The target is an Asp23/Gls24 family envelope stress response protein from Intrasporangiaceae, or possibly one domain of it: MFPSAGSDSADTLVVREWVLVGQLREVVVGIAGVTPTQIVVGLDANQCVSARVHITATYGAVLADAAGTVRDAVGATLVDLLGSDALPEDGVPVDVVIDDITP

The starting binder is a nanobody, numbered sequentially along its chain rather than by an antibody scheme: EVQLQESGGGLVQAGGSLRLSCAASGSTFSKKLVGWYRQAPGKQREVVAVITSRGRPIYVDSVKGRFTISRDNAKNTVYLQMNSLKPEDTAVYYCNVLDLLLDDDGEWGKGTLVTVSS

Structure prediction before any mutation:
Amino acid sequence: MFPSAGSDSADTLVVREWVLVGQLREVVVGIAGVTPTQIVVGLDANQCVSARVHITATYGAVLADAAGTVRDAVGATLVDLLGSDALPEDGVPVDVVIDDITP
Amino acid sequence: EVQLQESGGGLVQAGGSLRLSCAASGSTFSKKLVGWYRQAPGKQREVVAVITSRGRPIYVDSVKGRFTISRDNAKNTVYLQMNSLKPEDTAVYYCNVLDLLLDDDGEWGKGTLVTVSS
Repeated sequence: MFPSAGSDSADTLVVREWVLVGQLREVVVGIAGVTPTQIVVGLDANQCVSARVHITATYGAVLADAAGTVRDAVGATLVDLLGSDALPEDGVPVDVVIDDITP
Repeated sequence: EVQLQESGGGLVQAGGSLRLSCAASGSTFSKKLVGWYRQAPGKQREVVAVITSRGRPIYVDSVKGRFTISRDNAKNTVYLQMNSLKPEDTAVYYCNVLDLLLDDDGEWGKGTLVTVSS
């Protein structure tokens, strides 16, 4: 289901979430051995953006530093989506949380 | 302030194609996302496609594979190439800037009417 846009702040929020979370989910789904379970993108009082990505990962993916791979891919995608003016110079803070490890 | 004008709509048979244009005046798109939206009679306006400042296209499922959004920043213009048109694509089409961080969207234009006959 796709949001309606242009009527008020709630419609804009839904379109923003569709763009941000949807694109991040697609990127994470493309990484071997991980499954995204939840993605949250936040904006702090200084308009600094951050993300938290919850994943399920296979044991082999954990050993191969899948969390680092997810962090880097999500960060790069956020730079592409938001542009450089909205981002801190050392990149977007991305926390990766492994909720479950599977064989 | 960005002023946007839609053009390129018209009457087309099902299976046909149209190319919509969204031209900006007054200033550049300010490195913002630009979206194409549509509003069918009696329905709420809905997003169709978005293009990022760096050219990444994003589509709703109902138009994937049929529509192509593109931008030419030198011309301050965003395009929507619509192929394999269906009667359910009939709507007034609008473009607007989208700011993912701030609630500072541009003003809505008059749109361009696309009518797809069966």

The site is mostly helical. Target W18, V19 and Q23 meet the binder's CDR2, with framework V47 and V60 also resting on W18. CDR3 lies against target V15, R16, V19, L20, L81 and L82, and target D80 offers a negative charge beside CDR2. Every structure and outcome here comes from computation, and no affinity has been measured.

The first mutant makes two CDR2 edits, R56H and I58F. R56 forms a salt bridge with target D80, and I58 packs against target W18 and Q23. It ranks lower than the starting design. No reliable pose emerges, so the new contacts are unknown, though a shorter, mostly neutral histidine would probably struggle to keep the bridge.

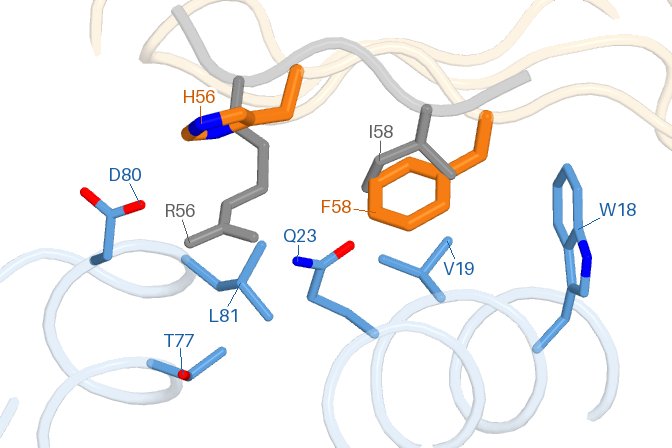
R56H and I58F near target W18, Q23 and D80, with old side chains in gray, new ones in orange and target residues in blue. These views use one predicted model apiece and draw its polar contacts as dashes; the discussion ignores those that don't recur across predictions.

In CDR3, D99P and D103N replace two aspartates that graze target R16, with D103 also brushing target T12. Predicted binding is reduced. The pose is again too uncertain to interpret. Proline may restrict the loop, but the two edits cannot be separated.

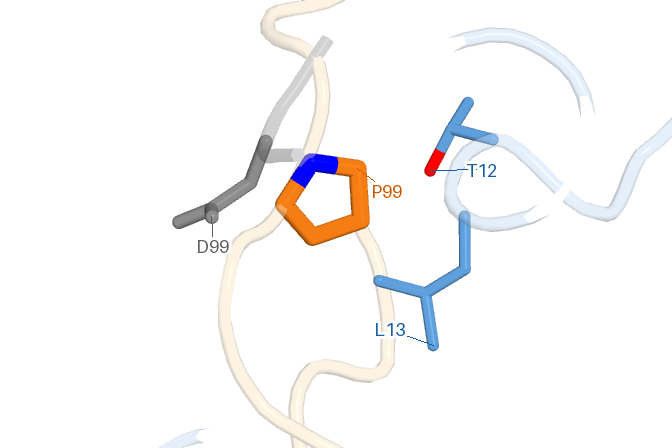
D99P with target T12 and L13.

Next come L33D in CDR1 and I58M in CDR2. L33 only skims target V19 and L81, while I58 sits on target W18 and Q23. Predicted affinity rises, and this mutant becomes the current lead. D33 has no lasting contact, but M58 spreads over target W18, V19, G22 and Q23. A flexible, unbranched side chain plausibly fits the space that glycine leaves on the helix, although either edit could contribute.

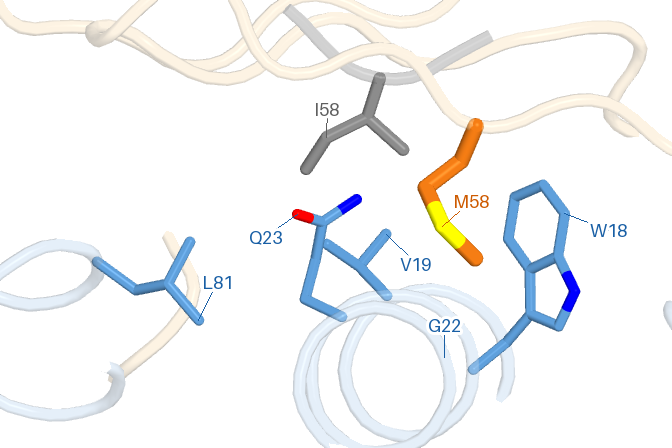
I58M with target W18, V19, G22, Q23 and L81.

R54S in CDR2 is paired with D105Q in CDR3. In the current lead, R54 packs against target D80 and forms a salt bridge with it, and D105 just reaches target T12. The mutant is predicted to bind more tightly, so both edits are carried forward. S54 hydrogen-bonds to target D80, and Q105 to target T12. With binder R56 already pairing with D80, a small hydroxyl may be enough there, while glutamine adds reach. Neither edit can claim the gain alone.

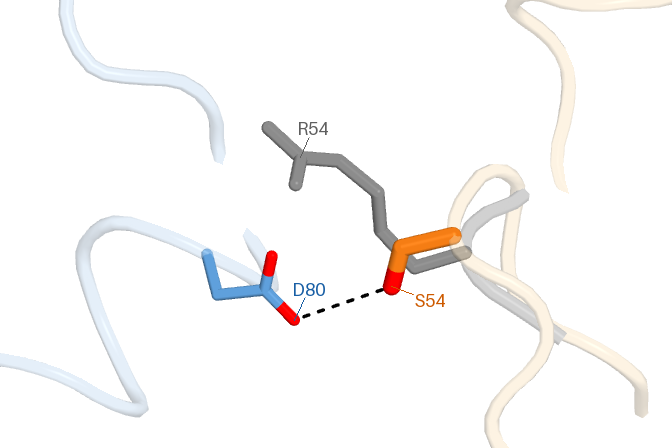
R54S with target D80.

L101N changes a CDR3 leucine whose backbone hydrogen-bonds to target R16. Predicted affinity falls. N101 bonds instead to the backbone of target L82 and packs on L82 and A86, while binder L100 leaves target L20. The polar side chain seems to draw the loop into a less favorable arrangement.

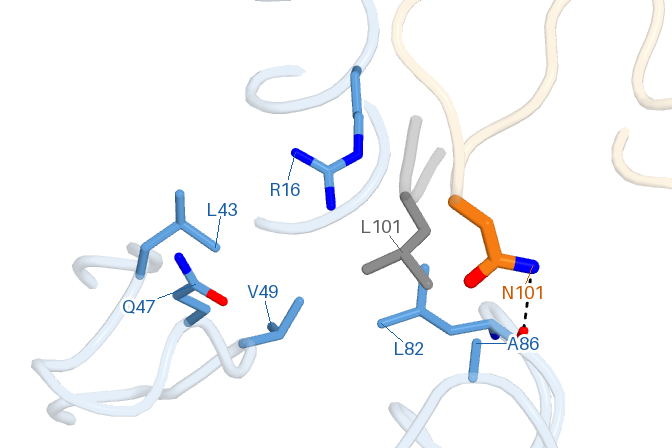
L101N with target R16, L43, L82 and A86.

L101N then appears with Q105D, editing both the residue bonded to target R16 and the one bonded to target T12. This mutant ranks lower than the current lead. N101 again switches to the backbone of target L82, and D105 makes no steady contact. New packing of binder L100 on target L81, and of binder L102 on target L43, apparently cannot offset the lost bonds.

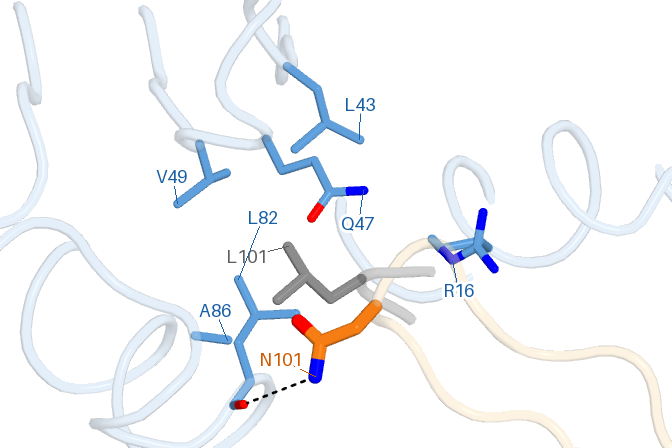
L101N with target R16, L43, Q47 and L82.

L101G removes the side chain of the leucine that bonds through its backbone to target R16. Predicted binding is reduced. G101 only brushes target R16, N46, Q47 and L82. Glycine and asparagine both have the backbone atoms for the original bond, yet both lose it, which suggests that leucine's hydrophobic bulk positions the loop.

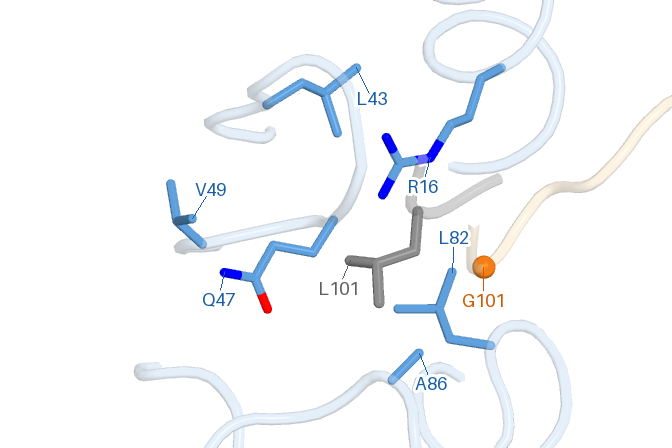
L101G with target R16, L43, Q47 and L82.

M58I alone restores the starting residue where methionine covers target W18, V19, G22 and Q23. The mutant is predicted to bind more weakly. I58 misses G22, and binder R56 and P57 lose their packing and backbone hydrogen bond, respectively, with target Q23. A new salt bridge from binder K64 to target E26 does not make up the difference. This isolates methionine's advantage, probably a closer fit to the helix than branched isoleucine allows.

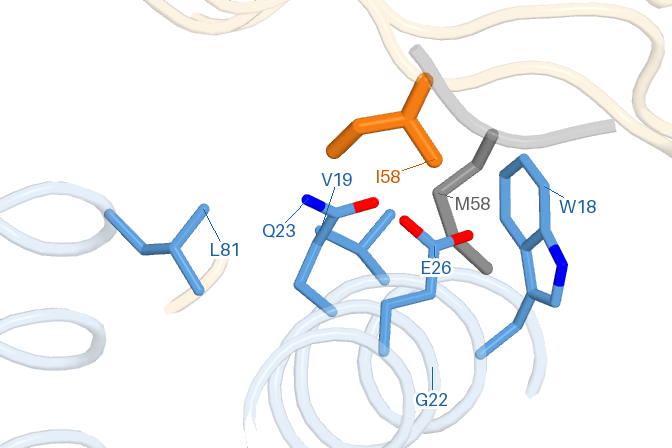
M58I with target W18, V19, G22, Q23 and E26.

The CDR3 edits L100I and D103L replace a leucine packed on target R16, V19 and L20 and an aspartate grazing target T12 and R16. Predicted affinity falls. L103 packs on target T12, L13 and R16. I100 gains target L82 and a backbone bond to R16 but leaves V19, and binder L101 loses its own bond to R16. The loop may have shifted unfavorably, through either edit.

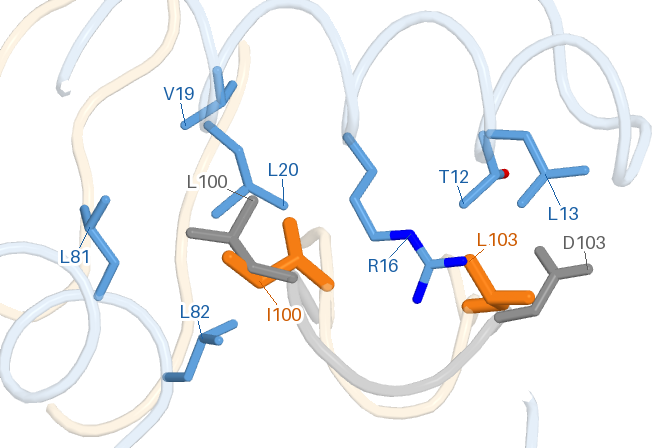
L100I and D103L with target T12, L13, R16, V19, L20 and L82.

Y59N in CDR2, where tyrosine lightly touches target W18, accompanies L100F, where leucine lies on target R16, V19 and L20. The mutant ranks far lower. N59 still skims W18, but F100 packs on target R16 and L82, away from V19 and L20. Binder R56 also loses its salt bridge to target D80, and P57 its bond to target Q23. The ring may fit poorly at 100, or losing tyrosine may unsettle CDR2.

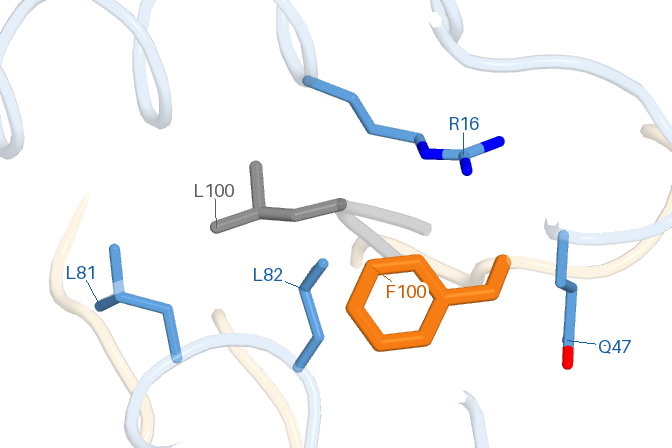
L100F with target R16, Q47, L81 and L82, the old binder laid onto the new pose.

M58I is combined with D103P, changing the methionine over target W18, V19, G22 and Q23 and the aspartate near target T12 and R16. Predicted binding is reduced. I58 again misses G22, the bond from binder P57 to target Q23 goes, and P103 only grazes R16. Since M58I is unfavorable alone, this says little about proline.

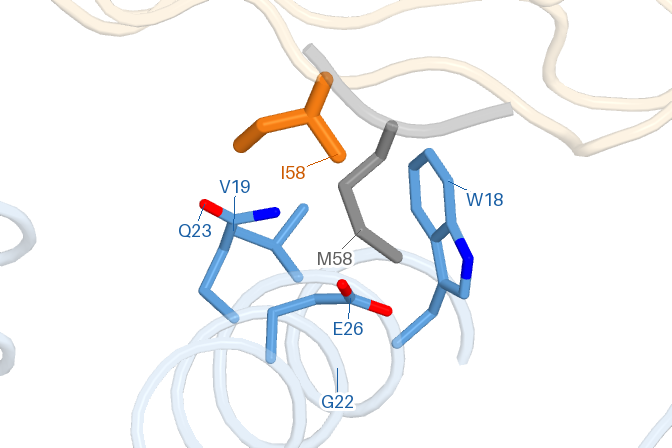
M58I with target W18, V19, G22 and Q23.

Y59F and D99V edit two residues at the margin, Y59 brushing target W18 and D99 brushing target R16. Predicted affinity falls sharply. The replacements keep those light contacts, and the only loss is the bond from binder P57 to target Q23. The contacts do not explain so large a drop; one or both original residues may support the binder's own shape.

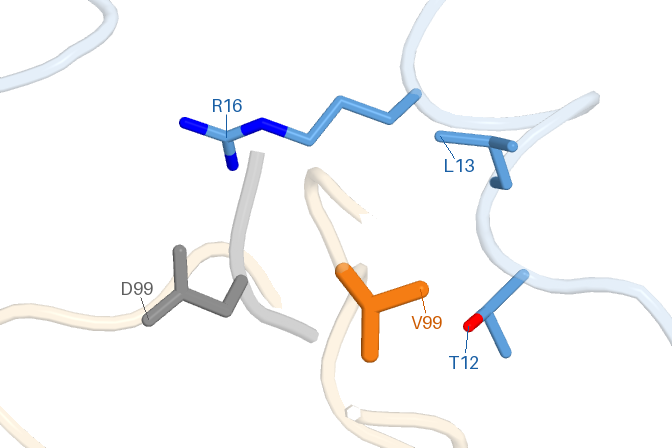
D99V with target T12, L13 and R16.

R56H now comes with D104Q in CDR3. R56 packs on target Q23 and bridges to target D80, whereas D104 has no regular partner. The mutant is predicted to bind more weakly. H56 keeps the packing but loses the bridge, binder P57 loses its bond to Q23, and Q104 just reaches target T12. The missing charge pair is a likely cause.

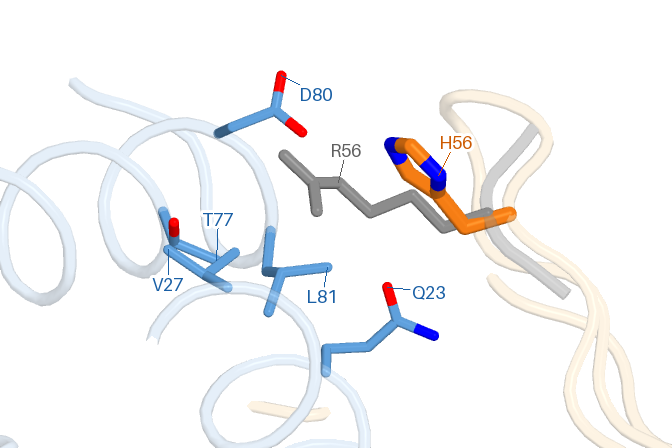
R56H with target Q23, V27, T77, D80 and L81.

M58I and D104R replace the methionine spanning target W18, V19, G22 and Q23 and an aspartate with no steady contact. This mutant ranks lower. The contacts shift much as with M58I alone, and R104 merely skims target T12, so arginine appears to offer too little to compensate.

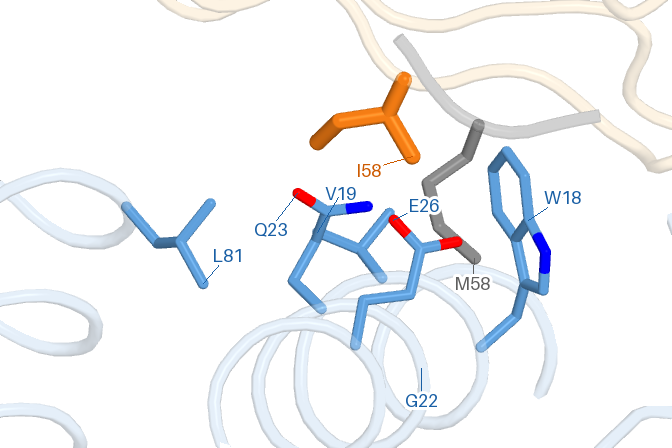
M58I with target W18, V19, G22, Q23 and E26.

M58I with Q105P changes that same helix-covering methionine and the glutamine hydrogen-bonded to target T12. Predicted binding is greatly reduced. I58 holds only target W18 and Q23, and P105 packs on T12 without bonding to it. The drop exceeds that of M58I alone, suggesting that proline adds a cost through the lost bond or a stiffer backbone.

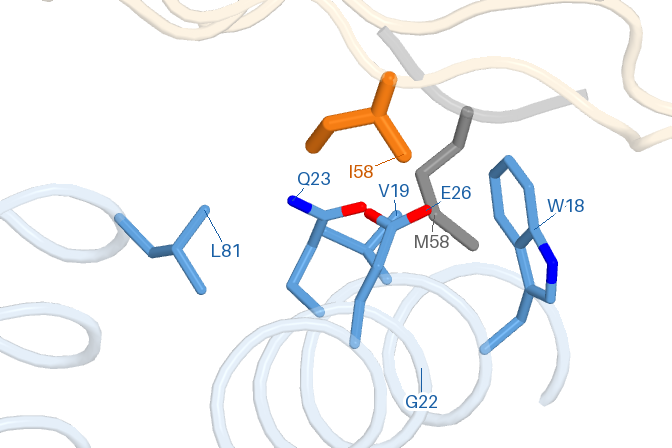
M58I with target W18, V19, G22, Q23 and L81.

D103A alone shortens the CDR3 aspartate that grazes target T12 and R16. Predicted binding is improved, making this the current lead. A103 packs on target L13 and R16, and binder L101 gains packing on target L43 and L82, although binder L98 leaves target V15 and L100 leaves target L20. A small nonpolar residue may let the loop settle closer. Asparagine, leucine and proline here each came with another edit, so their own effects remain uncertain.

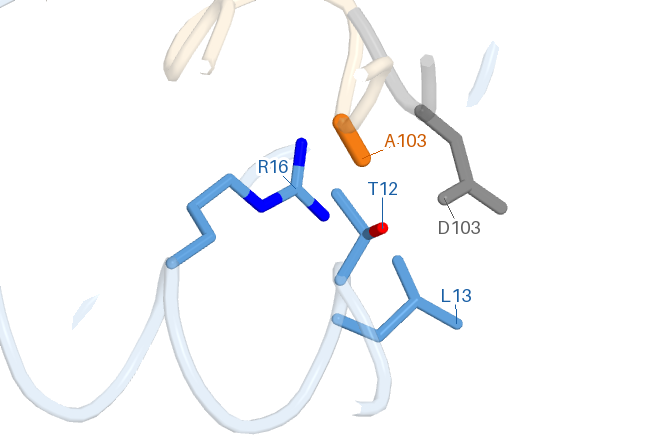
D103A with target T12, L13 and R16.

In CDR2, T52F and Y59L replace residues that lightly touch target L81 and W18, respectively. The mutant is predicted to bind much more weakly. The pose changes, with F52 on target G22, Q23 and E26 and L59 still skimming W18. The added ring may displace the binder, though every mutant that replaces Y59 has fallen steeply.

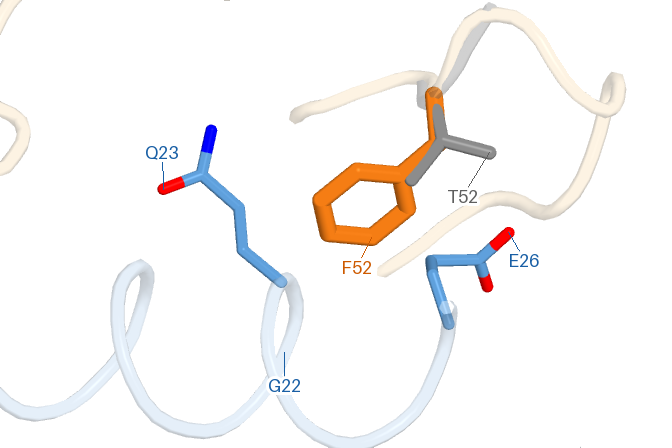
T52F with target G22, Q23 and E26, the old binder laid onto the new pose.

The best design overall carries L33D, R54S, I58M, D103A and D105Q. It ranks far higher than the start, and its predicted interface is moderately confident. Its sequence is: EVQLQESGGGLVQAGGSLRLSCAASGSTFSKKDVGWYRQAPGKQREVVAVITSSGRPMYVDSVKGRFTISRDNAKNTVYLQMNSLKPEDTAVYYCNVLDLLLADQGEWGKGTLVTVSS

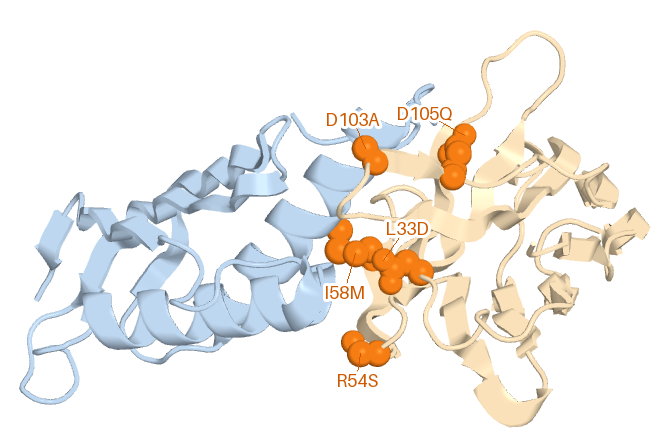
The final complex, with the target in pale blue, the binder in pale orange and side chains that differ from the start as orange spheres.

For this target, the predictions favor hydrophobic cover of the helix, edged with polar contacts. Methionine at binder position 58 suits target W18, V19, G22 and Q23 better than isoleucine, with binder V47, V50 and V60 also packing on W18. R56 and S54 give target D80 a positive charge and a hydroxyl, while the backbone of binder P57 bonds to target Q23.

In CDR3, the predictions favor leucine at 100, against target R16, V19 and L81, and leucine at 101, against target L43, Q47, L82 and A86 with its backbone bonded to R16. They also favor a small alanine at 103 beside target L13, and a glutamine at 105 that can hydrogen-bond to target T12.

Isoleucine at 58 and asparagine or glycine at 101 are each disfavored as single edits. Paired edits caution against histidine at 56, proline at 105, phenylalanine at 52, and replacing Y59, D99 or L100, even though Y59 and D99 make little contact with the target.